The target is a bacterial sulfotransferase domain-containing protein: MLAARRWGSEQLNASPAVLANAMPKSGSHLIYQVAQGLSQLGPFVNPGFPPVNRDEFNDKLPDDQIVKNLMRLRPGDIAYGYIQSRTPFNSLLTQLGRAMIFVYRDPRDMIISHVFYATQMHTGHGMHAYYTKALGSMEERINAAIEGVEEPGSVLSPIAKKYQGYIGWLDEVSVLCLRFEDLILKREKALGRILDYLESRGYKPYYPRQQQLEILQIAIKPQKSGTFRKGQTGGWHEHFTDANKIHFKDLTGDLLHRLGYESGDAW

The starting binder is a nanobody (VHH): QLQLVESGGGLVQAGGSMRLSCAASRNIGIYIMGWHRQAPGKQRELVAKIKETKTKLADSVKGRFTISRDNTKNTVYLQMNSLKVEDTAVYYCAAIVDFFDFDYWGQGTQVTVSS

The predicted pose of the binder on its target:
């Protein structure tokens, strides 16, 4: 094993298999880049693409194939995924020798990014015609993205439903959950939390902490991700109307509280 | 960032052939490239995908359509043979960065197959 020759078998065998997990379209490129940077810190191996729950064409895999992919992860393996919190995945990813890092984003910003993307940046987007021909305002488009759309030729899941399959990761004490916004705005602190978490799961660093942080920060390259520009934060403040805020609160309940973006309804 | 421009659409008789092109504004070697189509009132559907030299085709077009790429020209092609009236749609070129859903879309090109 090339990793065992470079880093030593004892430290490789102690290292967890790391899964960089995210919601689709939530800015997962950042956590992917961080995970790739781990191969420069110590006994981690980047096994390449695709994600454990996708085939080489990015199509969804059946559960039994996902389970096989997860069972094959060895100490120090780096893997990627869009794994929902459900049976059998929680038990497979929370056991000893595994380190799951789950990244999510403010659903209000996901809505804004989606609406701008579909209306102004990519006129070929499947929602473009509905947003620009059937709806007359940004307010209406935001409401549609909150509640979902089931029109001929235009289908969009409600925002609450998109989060429903992932929210359970927040209840797993052995999973590190990070907000995309912290990786952008409080990067060094977020990277420190990642390193502390990996050590708690068996990782034994070869370098002083500051050097580890520098290596991981260099791994984050905005120009390498086609979706990085969509990772702006806080844009919902400029675009949600009071009616949008009321509608969002009605349809999502305590979602923002559970995700750590709001403590109450005063937003 | 990545811009995609389709060309080659138009009117064609049933049984005929047509080749669509998708010109990209930068190197496409790292992307999964694809073609989708959308007939009026219907959901957009996958037609074909290509990653490096490997391809995947929708069942409705297997044996009739071929997807290919020329990385030196940053161009993806869809060769459509034995065209049917049911193939009438707007055809969209798309690209996936890494392993996300299609992130970039062209404006589309109309293909109309007459009986």
């Amino acid at each position: 094993m090339l990793a065992a020759r470079r880093w030593g078998s004892e430290q490789l065998n102690a290292s967890p298999a790391v899964l960089a997990n995210a919601m689709p379209k939530s800015g997962s490129h950042l956590i992917y880049q961080v995970a790739q940077g781990l191969s420069q810190l110590g006994p981690f191996v980047n096994p390449g693409f695709p994600p454990v729950n996708r085939d080489e064409f990015n199509d969804k895999l059946p559960d039994d194939q996902i389970v096989k992919n997860l069972m094959r992860l060895r100490p120090g393996d780096i893997a990627y995924g869009y794994i929902q919190s459900r049976t059998p995945f929680n038990s497979l990813l929370t056991q000893l020798g595994r380190a799951m890092i789950f990244v999510y984003r403010d659903p209000r910003d996901m809505i804004i990014s989606h609406v701008f993307y579909a209306t102004q940046m990519h006129t070929g987007h499947g929602m473009h015609a509905y947003y620009t021909k059937a709806l007359g305002s940004m307010e209406e488009r935001i409401n549609a993205a909150i509640e979902g759309v089931e029109e001929p030729g235009s289908v969009l899941s409600p925002i609450a439903k998109k989060y429903q399959g992932y929210i359970g990761w927040l209840d797993e004490v052995s999973v590190l959950c990070l907000r995309f916004e912290d990786l952008i705005l409080k990067r060094e602190k977020a990277l420190g939390r990642i390193l502390d978490y990996l050590e708690s799961r068996g990782y034994k660093p070869y370098y002083p902490r500051q050097q580890q942080l520098e290596i991981l920060q260099i791994a984050i390259k905005p120009q390498k991700s086609g979706t990085f520009r969509k990772g702006q934060t806080g844009g919902w403040h400029e675009h949600f109307t009071d009616a949008n805020k009321i509608h969002f609160k009605d349809l999502t309940g305590d979602l923002l509280h559970r995700l750590g973006y709001e403590s109450g309804d005063a937003w | 960032q990545l811009q995609l421009v389709e060309s080659g659409g138009g009117l064609v008789q049933a049984g005929g052939s047509m080749r669509l092109s998708c010109a990209a504004s930068r190197n496409i070697g790292i992307y999964i490239m694809g073609w989708h189509r959308q007939a009026p009132g219907k959901q957009r559907e996958l037609v074909a995908k290509i990653k490096e030299t490997k391809t995947k085709l929708a069942d409705s077009v297997k044996g009739r359509f071929t997807i290919s790429r020329d990385n030196t020209k940053n161009t993806v092609y869809l060769q459509m043979n034995s065209l049917k009236v049911e193939d009438t749609a707007v055809y969209y070129c798309a690209a996936i960065v890494d392993f996300f859903d299609f992130d970039y879309w062209g404006q589309g090109t109309q293909v109309t197959v007459s009986s």

The site is mostly loops, with residues numbered sequentially along each chain. Binder CDR2 surrounds target Phe57 with lysines, forming salt bridges to target Glu56 and Asp59. CDR3 reaches target Lys25, His29, Tyr32, Phe49, Asn58, Tyr117 and His122, while the framework rests near target Gly124 and Gly153. All structures and binding effects described here are computed, not measured.

Trial 1 changes binder lysine 49 to arginine and lysine 56 to glycine in CDR2, and phenylalanine 100 to tryptophan in CDR3. Predicted binding is greatly impaired relative to the start. Both lysines originally lie against target Phe57 and pair with target Asp59, while binder Phe100 meets target His29. The variant cannot be placed reliably. Disturbed charge pairing is a plausible cause, but no substitution is tested alone.

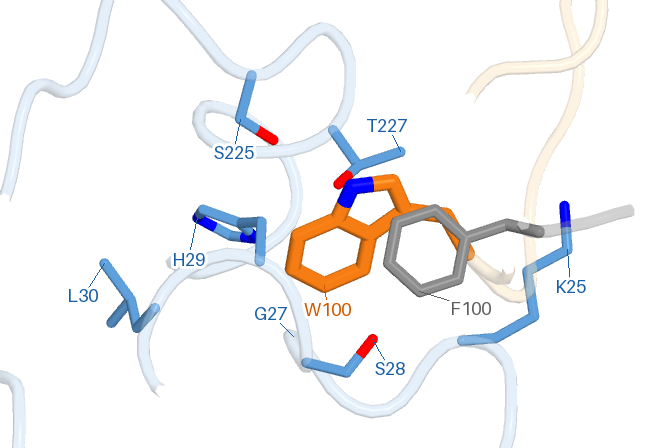
Phenylalanine 100 to tryptophan, overlaid on the earlier pose near target Lys25 and His29, with the old side chain gray, the new one orange and target residues blue. Each close-up shows one of several predicted models, with close polar atoms joined by dashes; the description keeps to bonds found in a majority of the models.

Trial 2 changes lysine 49 to methionine, lysine 54 to arginine and valine 97 to glutamine. In this model, the nanobody appears far worse at binding, again without a dependable pose. Methionine cannot keep the salt bridge to target Asp59, whereas arginine could keep the one to target Glu56, and binder Val97 has no stable contact to lose. Both trials replace binder Lys49, which suggests, without proving, that it matters.

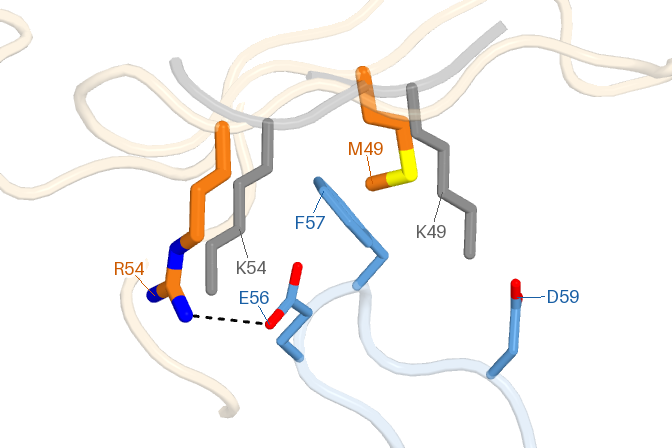
Lysine 49 to methionine and lysine 54 to arginine, with target Glu56, Phe57 and Asp59.

Trial 3 changes threonine 55 to valine in CDR2. By the model's reckoning, the variant binds about as well as the starting design, which is retained. These similarly shaped side chains both only graze target Phe57, so the hydroxyl seems to contribute little.

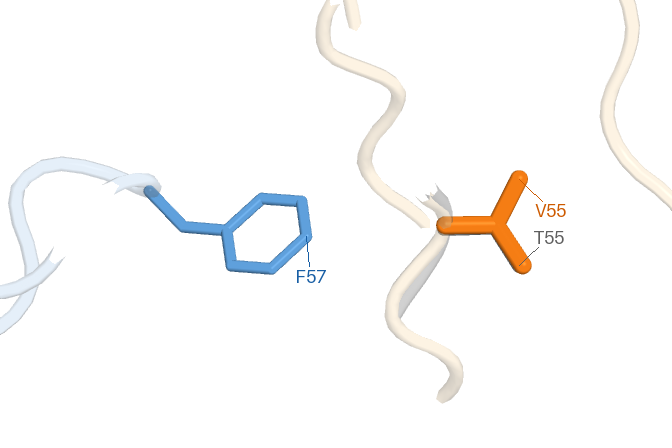
Threonine 55 to valine, with target Phe57.

Trial 4 changes aspartate 101 to serine in CDR3. Binding is predicted to be impaired. Aspartate rests against target Lys25, whereas serine merely brushes target His29. New packing elsewhere, on target Tyr32, Asn58 and His122, apparently does not make up for removing a negative charge beside the lysine.

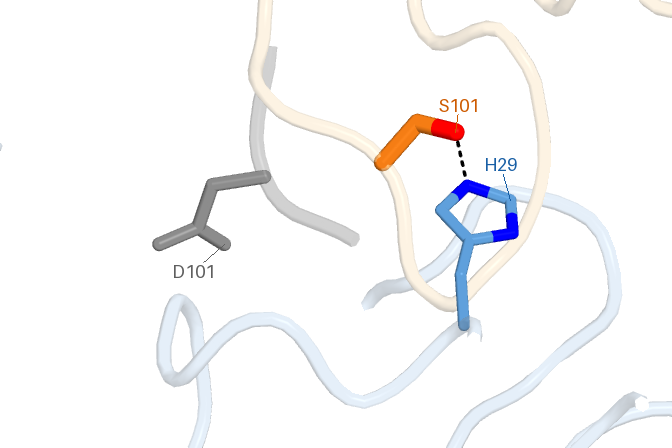
Aspartate 101 to serine near target His29, with the old binder overlaid on the new pose.

Trial 5 changes phenylalanine 100 and phenylalanine 102, both in CDR3, to isoleucine. The pair appears to improve modelled binding, and this becomes the best design so far. Binder Ile100 keeps the contact with target His29, and position 102 still only skims target Lys25. Neither aromatic ring seems necessary, though the contacts do not explain the gain.

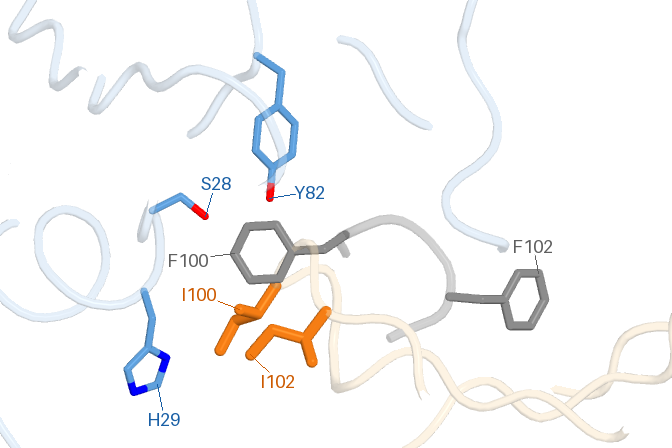
Phenylalanines 100 and 102 to isoleucine near target Ser28, His29 and Tyr82, with the old binder overlaid on the new pose.

Trial 6 changes phenylalanine 99 to tyrosine, isoleucine 100 back to phenylalanine and aspartate 101 to tryptophan. The model rates this a much weaker binder than the best design so far. Binder Tyr99 gains a hydrogen bond to the backbone of target Glu56 but leaves target Phe49 and Asn58, and position 100 shifts from target His29 to Tyr32. Binder Trp101 loses the aspartate's packing and hydrogen bonds with target Lys25 and Tyr82. That loss echoes trial 4, although any of the substitutions may contribute.

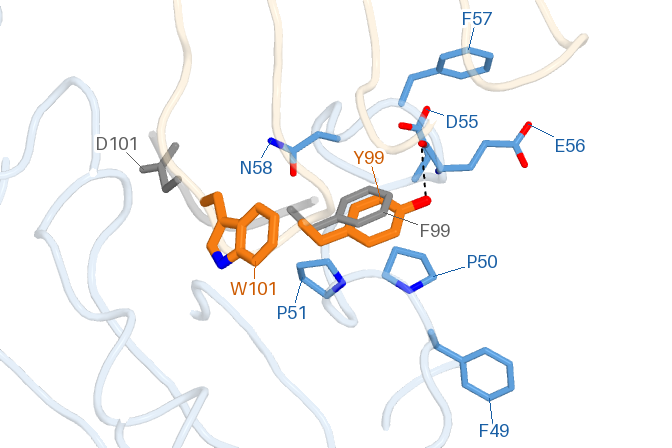
Phenylalanine 99 to tyrosine and aspartate 101 to tryptophan, with target Phe49, Pro50, Pro51 and Glu56.

Trial 7 changes glycine 29 to alanine and isoleucine 30 to aspartate in CDR1, and lysine 51 to histidine in CDR2. Predicted binding is improved, and all three carry forward. Binder His51 stays against target Phe57 and adds a hydrogen bond to the backbone of target Glu56, while binder Lys54 settles against both. The CDR1 positions make no lasting contact before or after, so the histidine ring, able both to pack and to hydrogen bond, is the likeliest contributor, though it is not isolated.

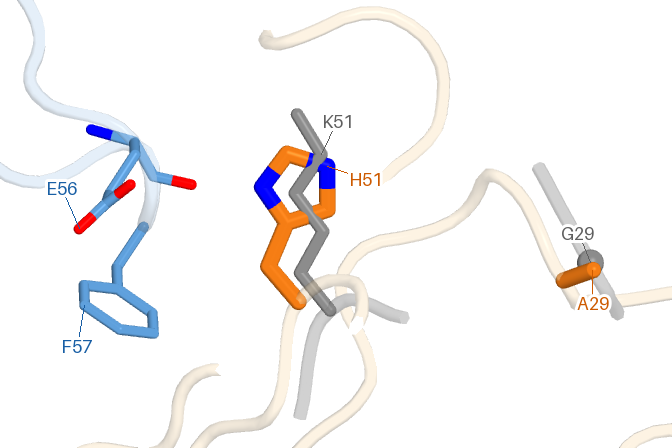
Lysine 51 to histidine and glycine 29 to alanine, with target Glu56 and Phe57.

Trial 8 changes arginine 26 to serine in CDR1, and aspartate 98 to phenylalanine and tyrosine 104 to asparagine in CDR3. In this model, binding is no better or worse, and none is kept. Binder Phe98 spreads over target Phe49, Pro50, Pro51, Glu56 and Asn58, far beyond the aspartate's light touch. However, binder Phe99 gives up part of that surface for target Tyr32, so packing may simply be redistributed. Position 26 stays off the interface, and position 104 still meets target His122.

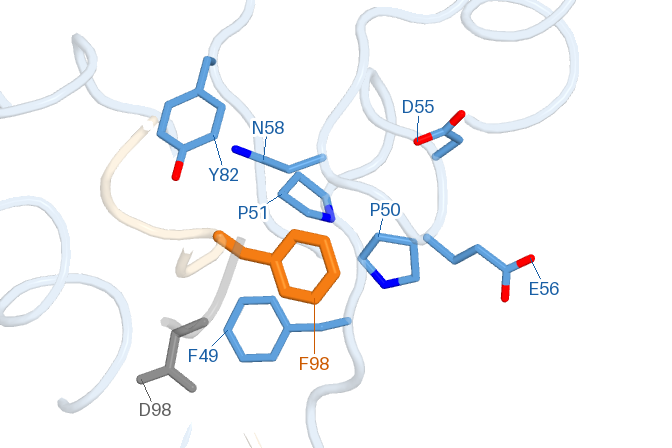
Aspartate 98 to phenylalanine, with target Phe49, Pro50, Pro51, Glu56 and Asn58.

Trial 9 changes aspartate 103 to lysine in CDR3. The variant is computed to be a far weaker binder. It keeps a backbone hydrogen bond to target Tyr117 and adds one to target His122, so these contacts do not account for the drop. Charge reversal may: the aspartate pairs with target Lys25 in the starting design, and a lysine could repel it.

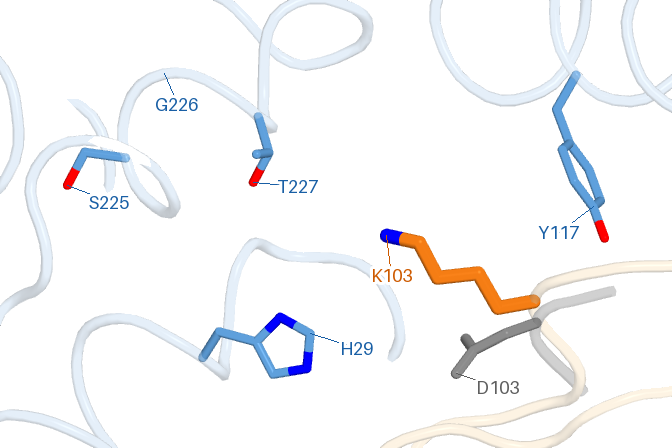
Aspartate 103 to lysine, with target His29, Tyr117 and Ser225.

Trial 10 changes arginine 26 to glutamine, aspartate 98 to glutamate and tyrosine 104 to arginine. Predicted binding is preserved, and the best design so far stands. Binder Gln26 stays clear of the target, and the longer acid at 98 hardly reaches target His29. Binder Arg104 adds a hydrogen bond to the existing packing on target His122, with no evident net benefit.

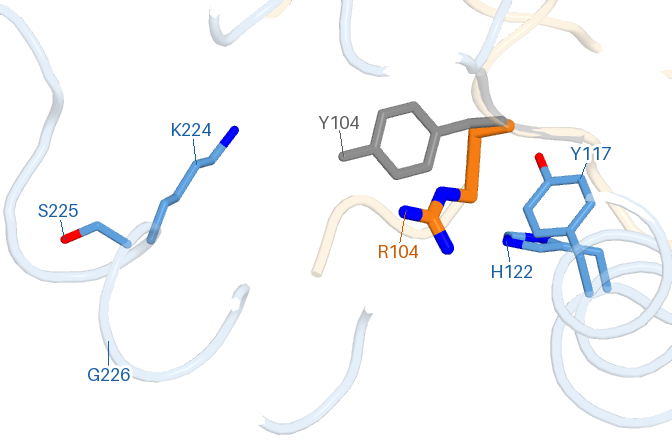
Tyrosine 104 to arginine, with target Tyr117 and His122.

Trial 11 changes aspartate 98 to proline. In this model, the nanobody appears better at binding, and the proline is kept. It packs against target Phe49, which the aspartate only grazes, and binder Ile32 and His51 join it there. Binder Phe99 gains target Gly48 while releasing target Glu56, Asn58 and Tyr82. A nonpolar ring probably suits this aromatic surface better than a charge does, and may also stiffen CDR3.

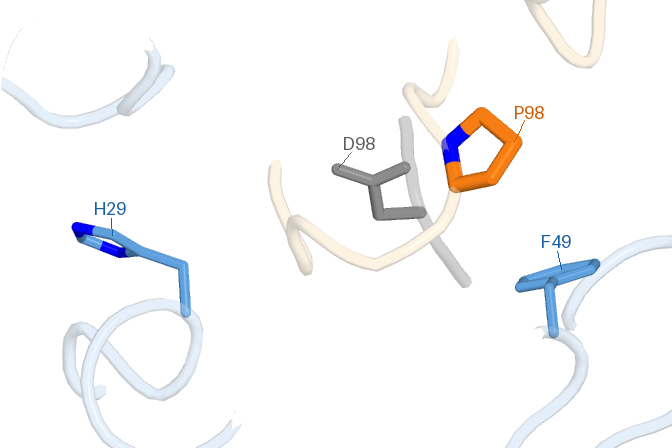
Aspartate 98 to proline, with target His29 and Phe49.

Trial 12 changes lysine 54 to arginine, isoleucine 96 to histidine and isoleucine 102 to glutamate. By the model's reckoning, this is a stronger binder, and all three carry forward. Binder Arg54 retains the lysine's packing and its salt bridge to target Glu56. Binder His96 adds a hydrogen bond to its packing on target Asn58, and position 102 moves from target Tyr117 to hydrogen bond with target Ser225. Binder Asp101 also gains a salt bridge to target Lys25. Better polar pairing plausibly helps, but the credit cannot be divided.

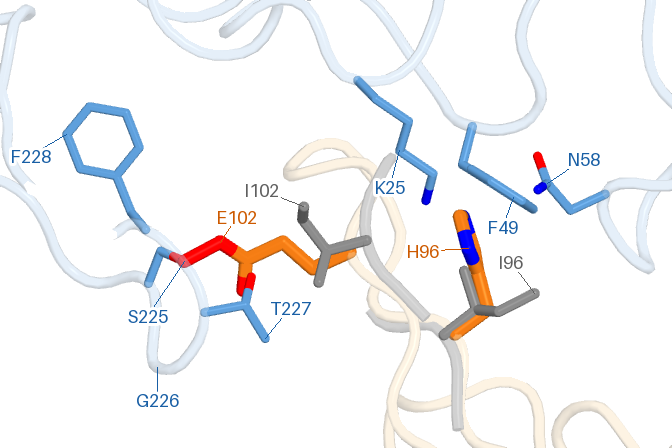
Isoleucine 102 to glutamate and isoleucine 96 to histidine, with target Lys25, Asn58 and Ser225.

Trial 13 changes isoleucine 32 to alanine in CDR1, proline 98 to asparagine and tyrosine 104 to glutamate. Binding is expected to be severely impaired. The short alanine loses target Phe49 and most of its hold on target Phe57, though binder Asn98 still meets the former. Binder Glu104 trades packing on target His122 for a hydrogen bond, and binder Asp101 loses its salt bridge to target Lys25. Reduced nonpolar cover and a looser CDR3 could both be responsible.

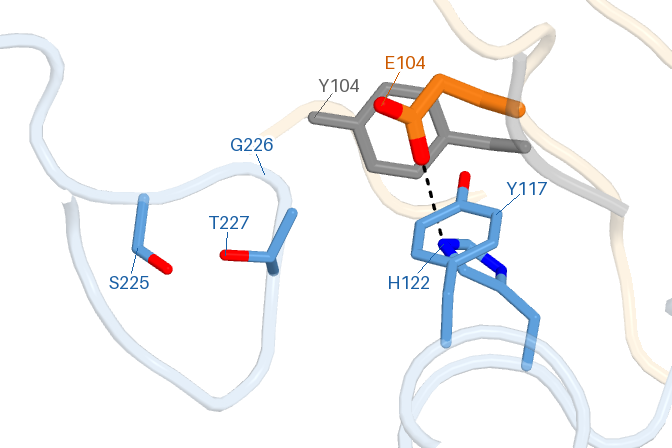
Tyrosine 104 to glutamate, with target Tyr117 and His122.

Trial 14 changes aspartate 103 to glutamine. This appears to worsen modelled binding. The backbone hydrogen bond to target Tyr117 survives, but the salt bridge to target Lys25 goes, and binder Ile32, His51 and Pro98 all leave target Phe49. Together with trial 9, this points to a preference for negative charge here.

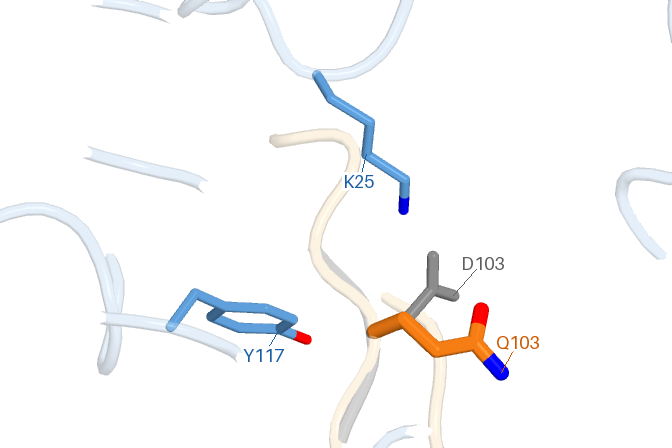
Aspartate 103 to glutamine, with target Lys25 and Tyr117.

Trial 15 changes histidine 96 to phenylalanine, phenylalanine 99 to arginine and isoleucine 100 to leucine. The model puts this variant about level with the best design so far, and it is not adopted. Binder Phe96 exchanges the hydrogen bond to target Asn58 for added packing on target Phe49. Binder Arg99 keeps target Tyr32 but loses target Gly48, Phe49 and Tyr80, while position 100 remains peripheral. Binder Asp101 swaps its salt bridge for hydrogen bonds to target Ser28 and Tyr82. Gains and losses may cancel.

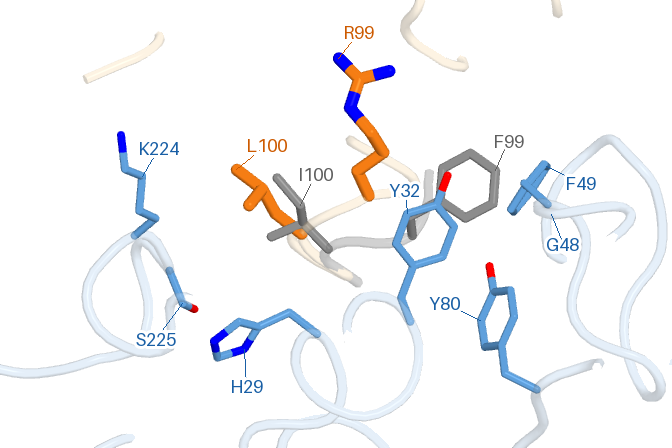
Phenylalanine 99 to arginine and isoleucine 100 to leucine, with target His29, Tyr32, Phe49 and Tyr80.

The best design overall comes from trial 12 and is predicted to bind far better than the start: QLQLVESGGGLVQAGGSMRLSCAASRNIADYIMGWHRQAPGKQRELVAKIHETRTKLADSVKGRFTISRDNTKNTVYLQMNSLKVEDTAVYYCAAHVPFIDEDYWGQGTQVTVSS

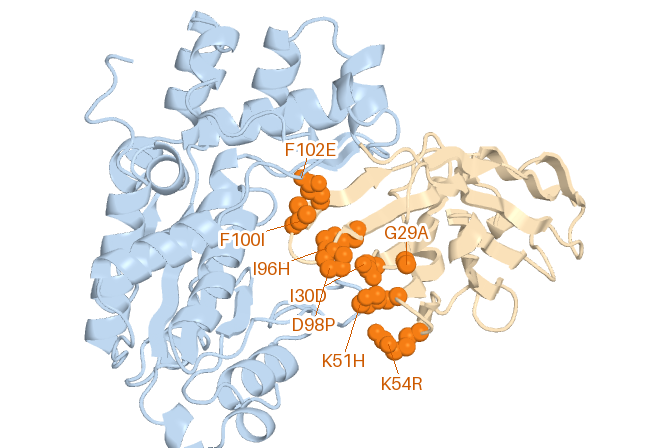
The final complex, with the target pale blue, the binder pale orange and side chains that differ from the start as orange spheres.

The predictions favor a binder that covers target Phe49 and Phe57 and complements the nearby charges. Binder Ile32, His51, Pro98 and Phe99 supply nonpolar or ring-shaped cover, with the proline supported by a single substitution. Positive side chains at binder 49, 54 and 56 face target Asp55, Glu56 and Asp59, and aspartates at binder 101 and 103 face target Lys25. Hydrogen-bonding side chains at binder 96 and 102 suit target Asn58 and Ser225, while framework Gln38, Gln43, Arg44 and Trp105 hold the loops around target Gly124 and Gly153. Binder positions 26 and 55 look tolerant, as do 99, 100 and 104 in some combinations. The predictions disfavor removing the acid at binder 101 or 103, and especially reversing the charge at 103. On the less direct evidence of combined substitutions, they also disfavor replacing binder Lys49 or shrinking binder Ile32.